The target is an iron-sulfur cluster biosynthesis family protein from Bacillaceae, possibly just one domain of it: MTPTISLDEDAKKFIEKKGNILTIFRSDVRSCCFVYEDVGVKYNSPKNVNYQYIEQEGLSIYVQNNLYFKNNHLNVGLSGIGPFKNIYIEGLDRF

The starting binder is an antibody Fv: VH: QVQLQESGPGLVAPSQSLSITCTVSGFSLTGAVDNWVRQPPGKGLEWLGMINSSGRTLYNSALKSRLSISKDNSKSQVFLKMNSLHTDDTARYYCARSDLDDGIYWGQGTTLTVSS VL: DIVLTQSPASLSASVGETVTITCRASGNIGDELAWYQQKQGKSPQLLVYYTNTLYDGVPSRFSGSGSGTQYSLKINSLQPEDFGSYYCQHSNSRTTTFGGGTKLEIK

The predicted pose of the binder on its target:
């Protein structure tokens, strides 16, 4: 099921500077005692078909098929300091 | 020219709350991300958290339960609030603004002393 | 979260010497490392970002290098205005971390 997306204006402008492509993929976090689900981002198209494609506000957004979001909705925000700005994703449906 | 100025109470007793205001003047930046960083006397820099132009916040996980960052865009102000102060919170508090370019603009910082 | 460990914690050097400060990350940070200079009583100032890119206006005697988990800041021909504290910094999408700092004192 294709999720709905809220794009913050500052995040949208940052993705535009990166080339209008956002790929959202599953990136598990490992610690000494457990593994939990997280998300990562890239600014280029994925190489395989395991992604849902959403064109929104002039951006090409790819969301990996094995990601699930609360209320089937995700938020795209901008974070970071100085030269290290990044996109972060909110709404991941975790146990 | 972007300029940031922190203002705060200077001296606060333990267990009370801190409120520091960062006032930003100069060029209005699209996509601004504002960060708070503190530095205890003679020690290193510690990131506290951020607020972006859309109002979303992220916090240092060790301090998250005591921190609140907010902003008033109409006044070009960013606020840091911290509850349950301890003497270890004595530090110089900085705000820093980043735009979508690679730059970062720091305030001069304001000193907070937590003492009886 | 990534932890940045700087070494040395302090060092003394004479004007004209070359010094190197190191920063070790607890995991691969993909060249996303910045260096800041902080003179006594002043706010931090960006020197280098993306490992080896000098920020606008920074003298060329400063240079950064490294990859993976190991990074260095080199100051050639040390000048009187270069003493102060130096911090490495990294951010991922959710957190920002600074190294513990290196205090550079003039002999």
């Amino acid at each position: 099921m294709t999720p709905t997306i809220s794009l913050d204006e500052d995040a949208k402008k940052f993705i535009e500077k990166k080339g209008n492509i956002l790929t959202i993929f599953r990136s598990d976090v490992r610690s000494c005692c457990f593994v939990y689900e997280d998300v990562g981002v890239k600014y280029n198209s994925p190489k395989n078909v395991n992604y849902q494609y959403i064109e929104q506000e002039g951006l090409s957004i790819y969301v990996q098929n094995n990601l699930y979001f609360k209320n089937n909705h995700l938020n795209v925000g901008l974070s970071g300091i100085g030269p290290f700005k990044n996109i972060y994703i909110e709404g991941l449906d975790r146990f | 020219q972007v300029q940031l100025q922190e203002s705060g109470p200077g001296l606060v007793a333990p267990s009370q709350s801190l409120s520091i205001t960062c006032t930003v003047s100069g060029f209005s930046l699209t996509g601004a991300v504002d960060n708070w960083v503190r530095q205890p006397p003679g020690k290193g820099l510690e990131w506290l958290g951020m607020i972006n132009s859309s109002g979303r916040t992220l916090y240092n996980s060790a301090l998250k339960s005591r921190l609140s960052i907010s902003k008033d865009n109409s006044k070009s102000q960013v606020f840091l609030k911290m509850n349950s102060l301890h003497t270890d919170d004595t530090a110089r508090y900085y705000c820093a603004r980043s735009d979508l370019d690679d730059g970062i603009y720091w305030g001069q910082g304001t000193t907070l002393t937590v003492s009886s | 979260d990534i932890v940045l460990t700087q070494s040395p914690a302090s060092l003394s050097a004479s004007v004209g010497e070359t010094v190197t400060i190191t920063c070790r990350a607890s995991g691969n940070i993909g060249d996303e490392l910045a260096w800041y200079q902080q003179k006594q009583g002043k706010s931090p100032q960006l020197l280098v970002y993306y490992t080896n890119t000098l920020y606008d206006g920074v003298p060329s005697r400063f240079s950064g290098s490294g990859s993976g988990t190991q990074y260095s800041l080199k100051i050639n021909s040390l000048q009187p205005e270069d003493f102060g504290s130096y911090y490495c910094q990294h951010s991922n999408s959710r957190t920002t971390t600074f190294g513990g700092g290196t205090k550079l004192e003039i002999k």

The site on the target has three parts. A helical region presents E9, D10, K13, F14, K17 and K18, with D8 just before it. One strand supplies L78 and S79, and another runs from K85 to E90. Between the strands lies a largely nonpolar loop, G80 to F84.

Binder residues are always tagged VH or VL and numbered sequentially along each chain, so untagged residues belong to the target. Each step mutates the parent, meaning the best design so far, and is compared with it. Every structure and binding effect here comes from computation, with nothing measured.

## Step 1: VH 58, VH 103 and VL 89

Q: What happens with VH L58E, VH G103A and VL Q89N?

A: The modelled interaction gets weaker, so the parent stays. VH E58 still rests against target Y88 and adds a hydrogen bond to it, but the shorter VL N89 only grazes F84, where glutamine packed. VH A103 makes no lasting contact, and VH S53 and VH S54 lose hydrogen bonds to D10. These losses may outweigh the new bonding.

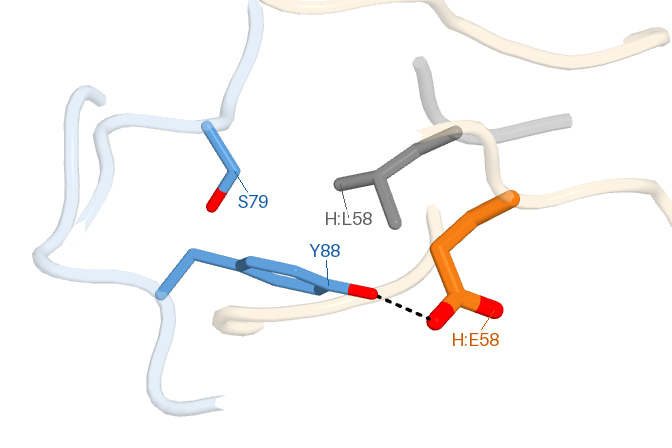
VH L58E with target S79 and Y88; in the close-ups, the old side chain is gray, the new one orange and the target's residues blue. Throughout, dashed lines are the polar contacts of just the one model drawn; the text follows the consensus of the predictions, so the two can differ.

## Step 2: VH 98, VL 49 and VL 93

Q: How do VH S98A, VL Y49L and VL S93N fare?

A: This variant is far less likely to bind, by the model, and is dropped. It has no reliable pose, leaving only the parent's contacts to reason from. There, VH S98 hydrogen-bonds to the G82 backbone, VL Y49 lies against P83, and VL S93 meets S79 and Y88. Losing a hydroxyl and an aromatic ring around the same target loop could be costly.

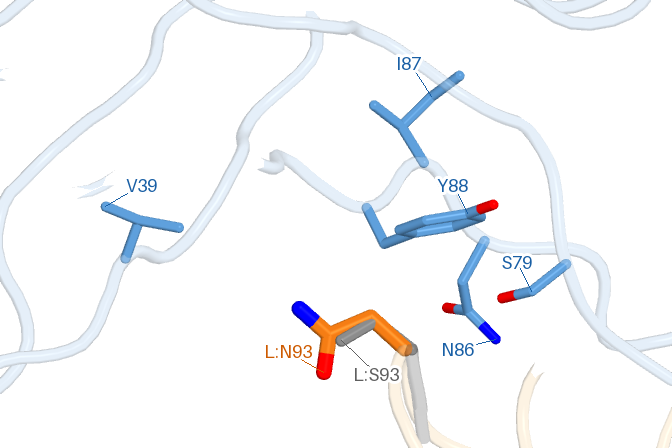
VL S93N with target V39, S79, N86, I87 and Y88.

## Step 3: VH 53, VH 102 and VL 49

Q: What about VH S53R, VH D102F and VL Y49W?

A: The result is a much poorer predicted binder, which the model cannot place with confidence, and the parent stands. VH S53 normally hydrogen-bonds to D10, while VH D102 and VL Y49 both touch P83. All three replacements are bulkier, so crowding is a plausible cause.

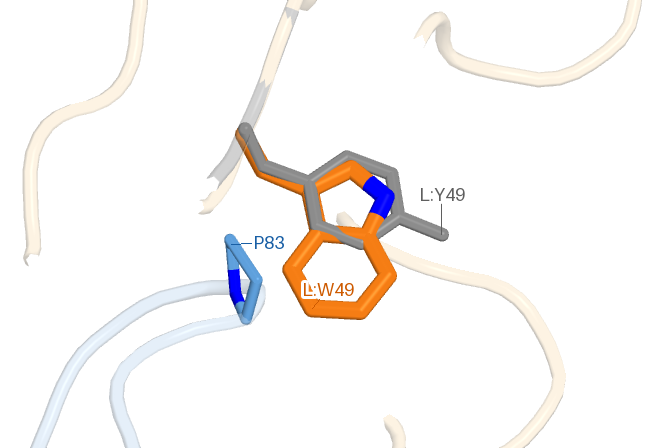
VL Y49W, laid onto the parent's pose, with target P83.

## Step 4: VH 104

Q: Does VH I104L make a difference?

A: Yes, it is superior by the score and becomes the parent. In CDR-H3, isoleucine packed against I81 and G82, whereas leucine packs against G82 alone, so the contacts do not explain the gain. Moving the side chain's branch away from the backbone may simply give an easier fit.

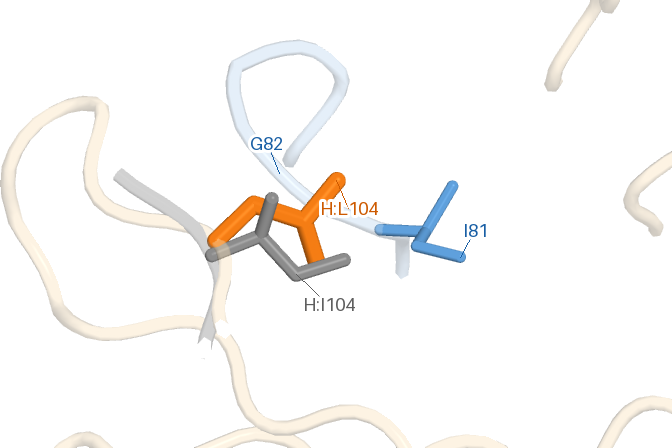
VH I104L with target I81 and G82.

## Step 5: VH 31, VH 102 and VL 32

Q: What comes of VH G31L, VH D102G and VL E32L?

A: Predicted binding is about unchanged, and none of the three is kept. In CDR-H1, VH L31 reaches E9, D10 and K13, where glycine offered almost nothing. VL L32 packs against F84, which the parent's glutamate only brushes. However, VH G102 gives up the packing on P83, VH L100 loses F14, and VH S54 loses a backbone bond to D10. Gains and losses may cancel.

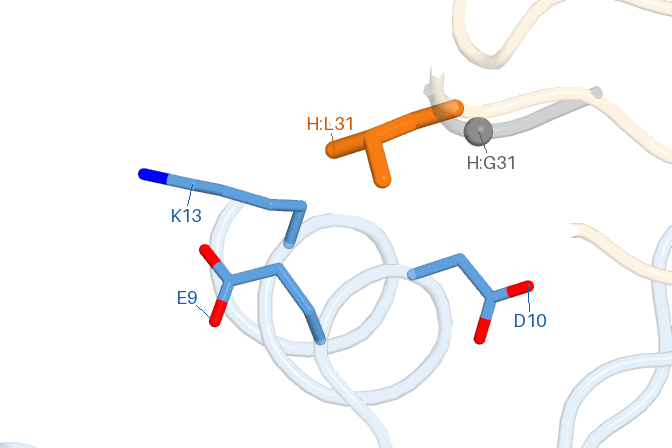
VH G31L with target E9, D10 and K13.

## Step 6: VH 100, VL 33 and VL 50

Q: How does the model respond to VH L100W, VL L33F and VL Y50M?

A: The combination is predicted to be very harmful and is discarded. No dependable pose emerges. In the parent, VH L100 fits against helix residues K13, F14 and K17, where tryptophan may be too large. VL Y50 packs on F84 and hydrogen-bonds to the P83 backbone, a pairing methionine is ill equipped to copy. VL L33 hardly meets the target, so any effect there is probably indirect.

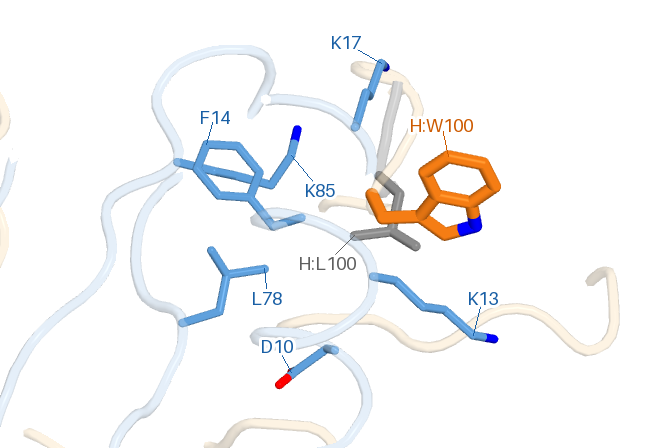
VH L100W with target D10, K13, F14, K17, L78 and K85.

## Step 7: VH 33, VH 102 and VL 93

Q: What do VH V33I, VH D102G and VL S93P do together?

A: They come out about level by the score, leaving the parent in place. VH I33 keeps valine's contacts with L78 and S79 and extends to K85. VL P93 preserves serine's contacts. Glycine at VH 102 again loosens the contact with P83, and VH S54 loses its backbone bond to D10, perhaps offsetting the isoleucine's reach.

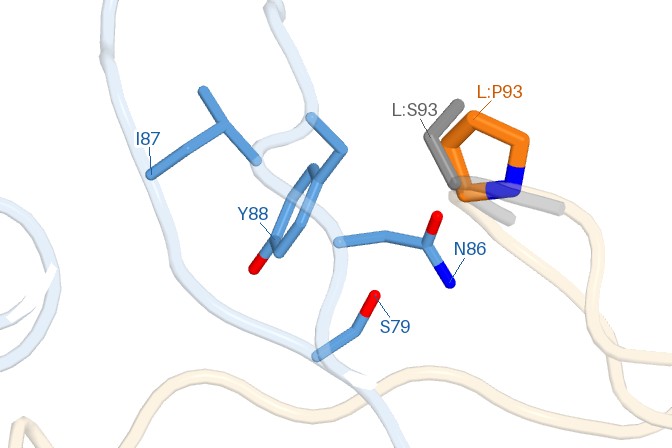
VL S93P with target S79, N86, I87 and Y88.

## Step 8: VL 93

Q: And VL S93P on its own?

A: It is predicted to be harmless, with no clear benefit, and is not adopted. Like serine, proline packs against Y88 and makes a backbone hydrogen bond to S79. That bond needs no side-chain hydroxyl, which probably explains why this CDR-L3 position tolerates the swap.

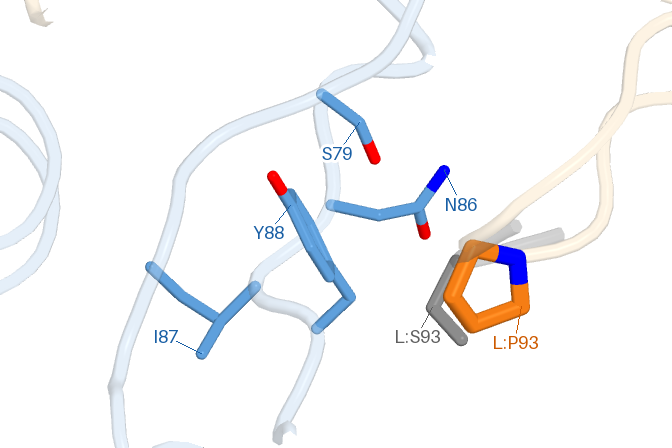
VL S93P with target S79, N86, I87 and Y88.

## Step 9: VH 56, VL 32 and VL 33

Q: Where do VH R56I, VL E32Y and VL L33M lead?

A: They give a poorer predicted binder, so the parent holds. VH R56 forms salt bridges with D8 and E90 and a hydrogen bond to N75, while isoleucine retains only the packing on Y88. Nearby VH S53 and VH S54 also lose bonds to D10. VL Y32 gains packing on F84, and VL M33 stays marginal. Removing a positive charge from an acidic patch is the likeliest cost, though it is not tested alone.

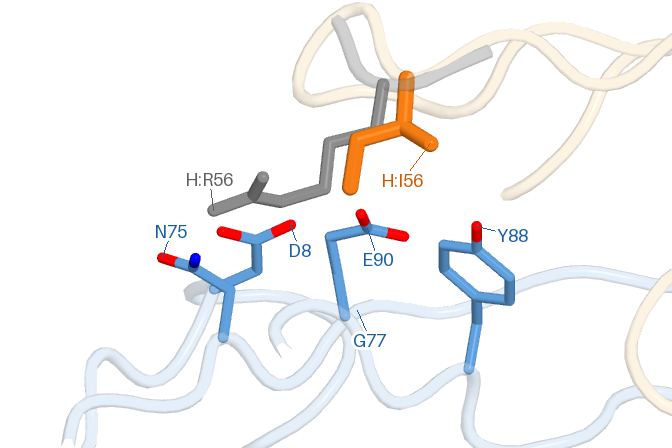
VH R56I with target D8, N75, G77, Y88 and E90.

## Step 10: VH 52, VH 54 and VH 104

Q: What is the effect of VH N52T, VH S54N and VH L104D?

A: The modelled interaction gets far weaker, no trustworthy pose remains, and the variant is set aside. In the parent, VH N52 bonds to the L78 backbone and VH S54 to D10, so two CDR-H2 contacts are altered at once. VH L104D also puts a charge where leucine packed against G82, and shielding it from water there could be expensive.

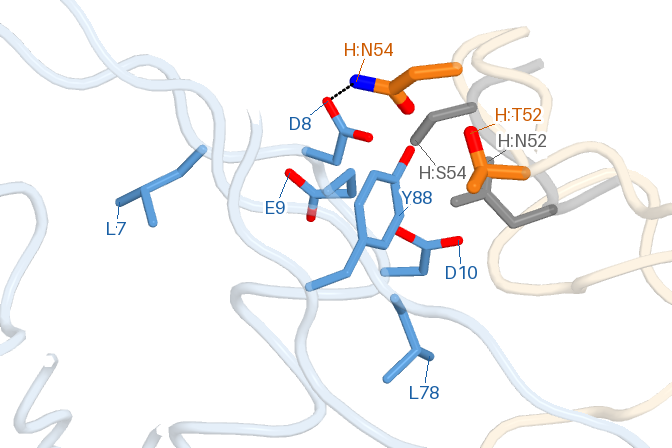
VH S54N and VH N52T with target L7, D8, E9, D10, L78 and Y88.

## Step 11: VH 52, VH 58 and VL 33

Q: How about VH N52H, VH L58D and VL L33I?

A: By the model, binding becomes much less likely, and the parent is retained. The pose is too uncertain to read. Histidine may not fit where VH N52 meets the L78 backbone, and aspartate is a short, charged substitute for the leucine against Y88. The VL position scarcely touches F84 to begin with.

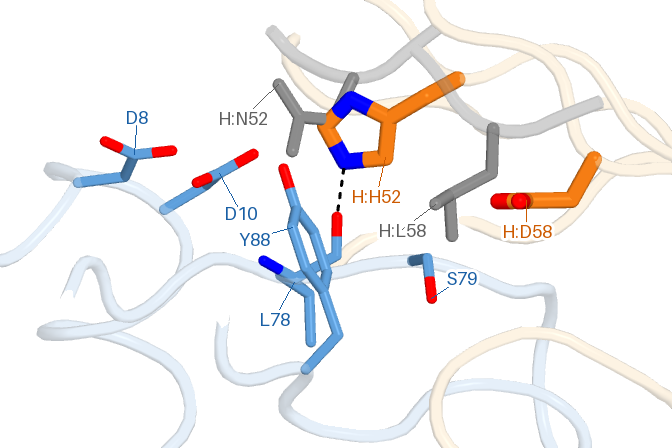
VH N52H and VH L58D with target D8, D10, L78, S79 and Y88.

## Step 12: VH 53, VH 102 and VL 93

Q: What follows from VH S53N, VH D102G and VL S93D?

A: The variant is inferior by the score and goes no further. VH N53 keeps the backbone hydrogen bond to D10 but loses the one from serine's side chain. VH G102 only skims P83, while VL D93 maintains the contacts with S79 and Y88. Since the same glycine appears in two neutral variants, suspicion falls on the lost D10 bond or the new charge at VL 93.

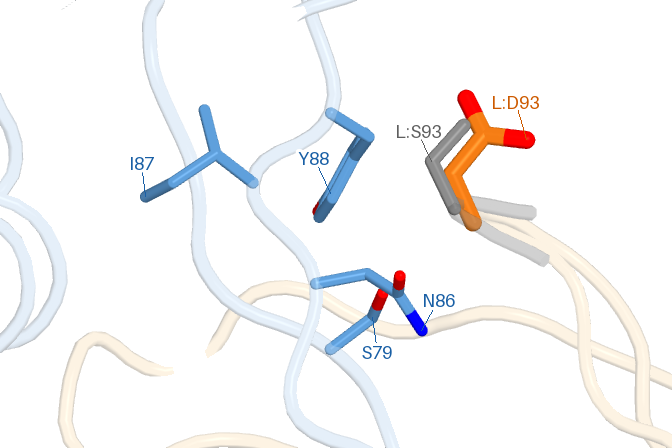
VL S93D with target S79, N86, I87 and Y88.

## Step 13: VH 54, VL 33 and VL 34

Q: What do VH S54R, VL L33F and VL A34K bring?

A: The predicted harm is large, and they are rejected. VH R54 makes a salt bridge with D8 but gives up serine's bonds to D10. VL K34 trades alanine's packing on F84 for hydrogen bonds to the I81 and P83 backbone, and VL F33 has no stable contact. VL Q89 also loses F84, and VL S93 its bond to S79. A long, charged lysine may be disrupting the fit around the nonpolar loop.

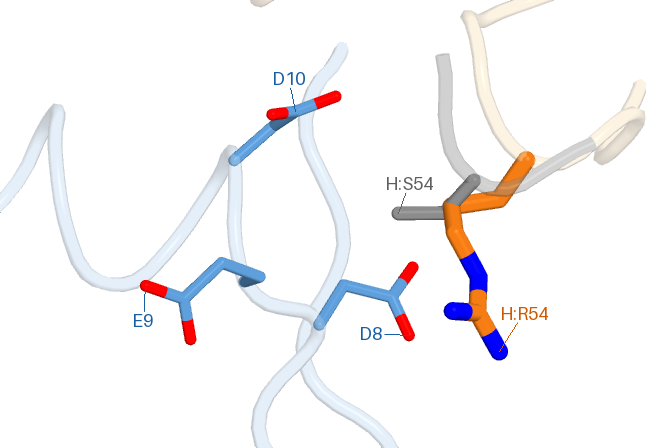
VH S54R with target D8, E9 and D10.

## Step 14: VH 31, VH 33 and VL 93

Q: What happens when VH G31L, VH V33I and VL S93P are combined?

A: The modelled interaction gets stronger, and all three pass into the new parent. VH L31 covers E9, D10 and K13, VH I33 adds K85, and VL P93 adds N86 to serine's contacts. This comes despite lost contacts from VH S54, VH R56 and VH L100.

Proline alone was neutral, which hints that the extra CDR-H1 packing matters. Both VH mutations previously came with VH D102G, which may have masked a benefit, but they may also need to act together.

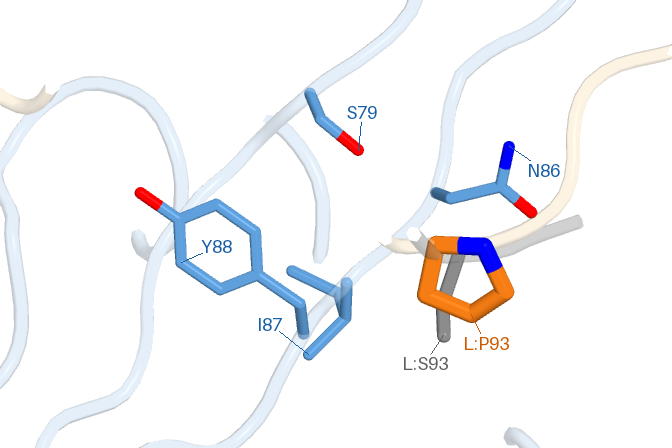
VL S93P with target S79, N86, I87 and Y88.

## Step 15: VH 52, VH 58 and VL 32

Q: How do VH N52S, VH L58F and VL E32L work out?

A: They make a better predicted binder, which takes over as parent. VH S52 leaves D10 and the L78 backbone to hydrogen-bond and pack with Y88. VH F58 sets an aromatic ring against that same tyrosine in place of leucine. VH R56 regains Y88 and packs on E90, though CDR-H2 loses some contact with D8 and D10. Meanwhile, VL L32 turns a glancing touch on F84 into nonpolar packing. Better enclosure of both target rings is a reasonable explanation, but no single mutation can be credited.

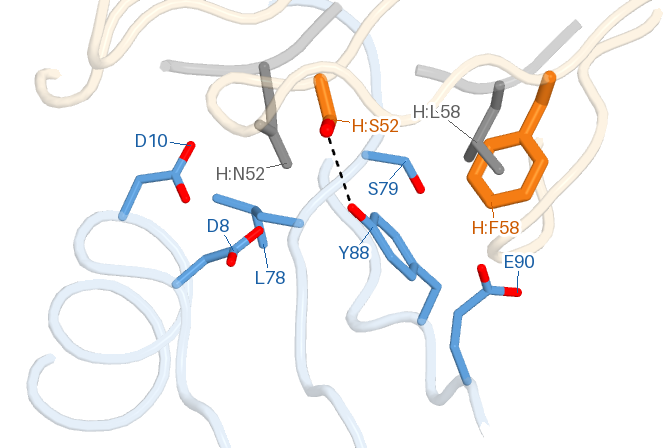
VH N52S and VH L58F with target D8, D10, L78, S79, Y88 and E90.

## Step 16: VL 91

Q: What does VL S91F do?

A: It is predicted to be harmful, so serine stays. Phenylalanine spreads across G80, I81, F84, K85 and N86, but serine's backbone hydrogen bond to N86 disappears. So do the VL Y50 bond to K85, the VL Y55 contact with P83 and the VL Q89 contact with F84. The large ring seems to win its contacts at its neighbors' expense.

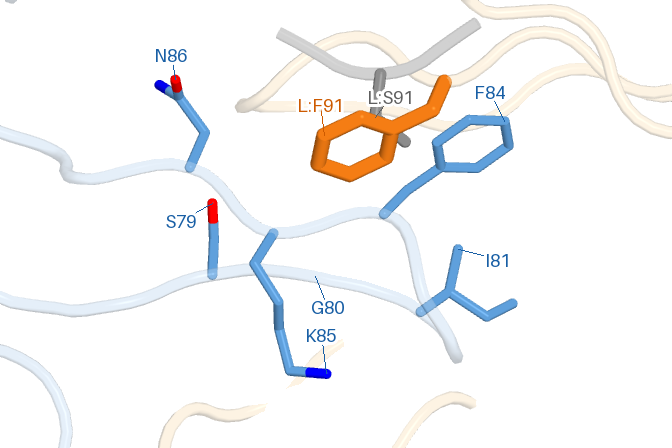
VL S91F with target S79, G80, I81, F84, K85 and N86.

## Step 17: VH 54, VL 89 and VL 96

Q: What results from VH S54Y, VL Q89K and VL T96D?

A: This design is less likely to bind, by the model, and the parent remains. VH Y54 exchanges serine's hydrogen bond to D8 for packing there and a bond to the E9 backbone, while VH S52 loses Y88. VL K89 still packs on F84, and VL D96, like threonine, only grazes I81. The disturbed Y88 contact or the new charges beside nonpolar residues could be responsible.

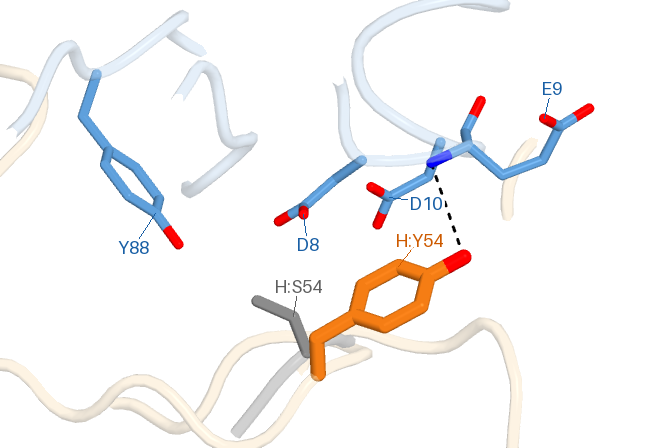
VH S54Y with target D8, E9, D10 and Y88.

## The resulting design

The best design overall comes from step 15 and carries VH G31L, VH V33I, VH N52S, VH L58F, VH I104L, VL E32L and VL S93P. It is a far better predicted binder than the start, with a confidently modelled interface.

Its sequences are: VH: QVQLQESGPGLVAPSQSLSITCTVSGFSLTLAIDNWVRQPPGKGLEWLGMISSSGRTFYNSALKSRLSISKDNSKSQVFLKMNSLHTDDTARYYCARSDLDDGLYWGQGTTLTVSS VL: DIVLTQSPASLSASVGETVTITCRASGNIGDLLAWYQQKQGKSPQLLVYYTNTLYDGVPSRFSGSGSGTQYSLKINSLQPEDFGSYYCQHSNPRTTTFGGGTKLEIK

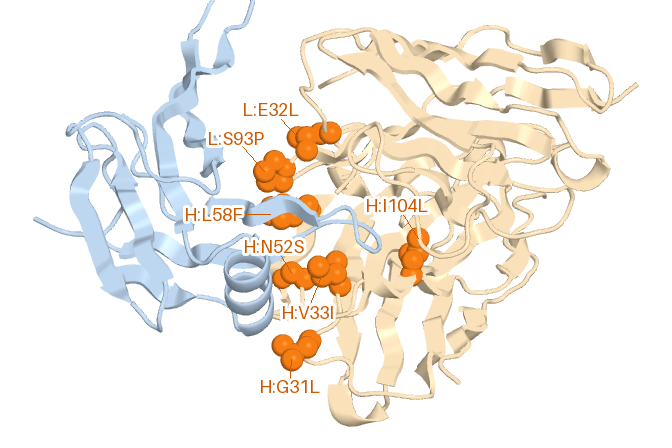
The whole final complex, with the target pale blue, the binder pale orange and the side chains that differ from the start as orange spheres.

## What this target wants

The predictions favor a snug, mostly uncharged surround for the target's G80 to F84 loop. VH L104 packs on I81 and G82, while VH N35 and VH S98 hydrogen-bond to the loop's backbone. VL L32, VL A34, VL Y49, VL Y50 and VL Q89 gather around F84, and VH D102 rests against P83.

At Y88, the model favors a small hydrogen-bonding serine at VH 52, an aromatic ring at VH 58 and a compact residue such as proline at VL 93. The acidic D8, D10 and E90 are served by serines at VH 53 and VH 54 and arginine at VH 56. Medium-sized nonpolar side chains at VH 31, VH 33 and VH 100 cover the helix and the neighboring strands.

The predictions argue against extra bulk at VL 91, the one loss traced to a single mutation. Less certainly, because the mutations came in groups, they disfavor new charges beside the nonpolar loop, acids at VH 58, larger residues at VH 53, VH 54 or VH 100, and removal of VH R56 or the tyrosines at VL 49 and VL 50. Added packing looks most useful when the surrounding fit survives it.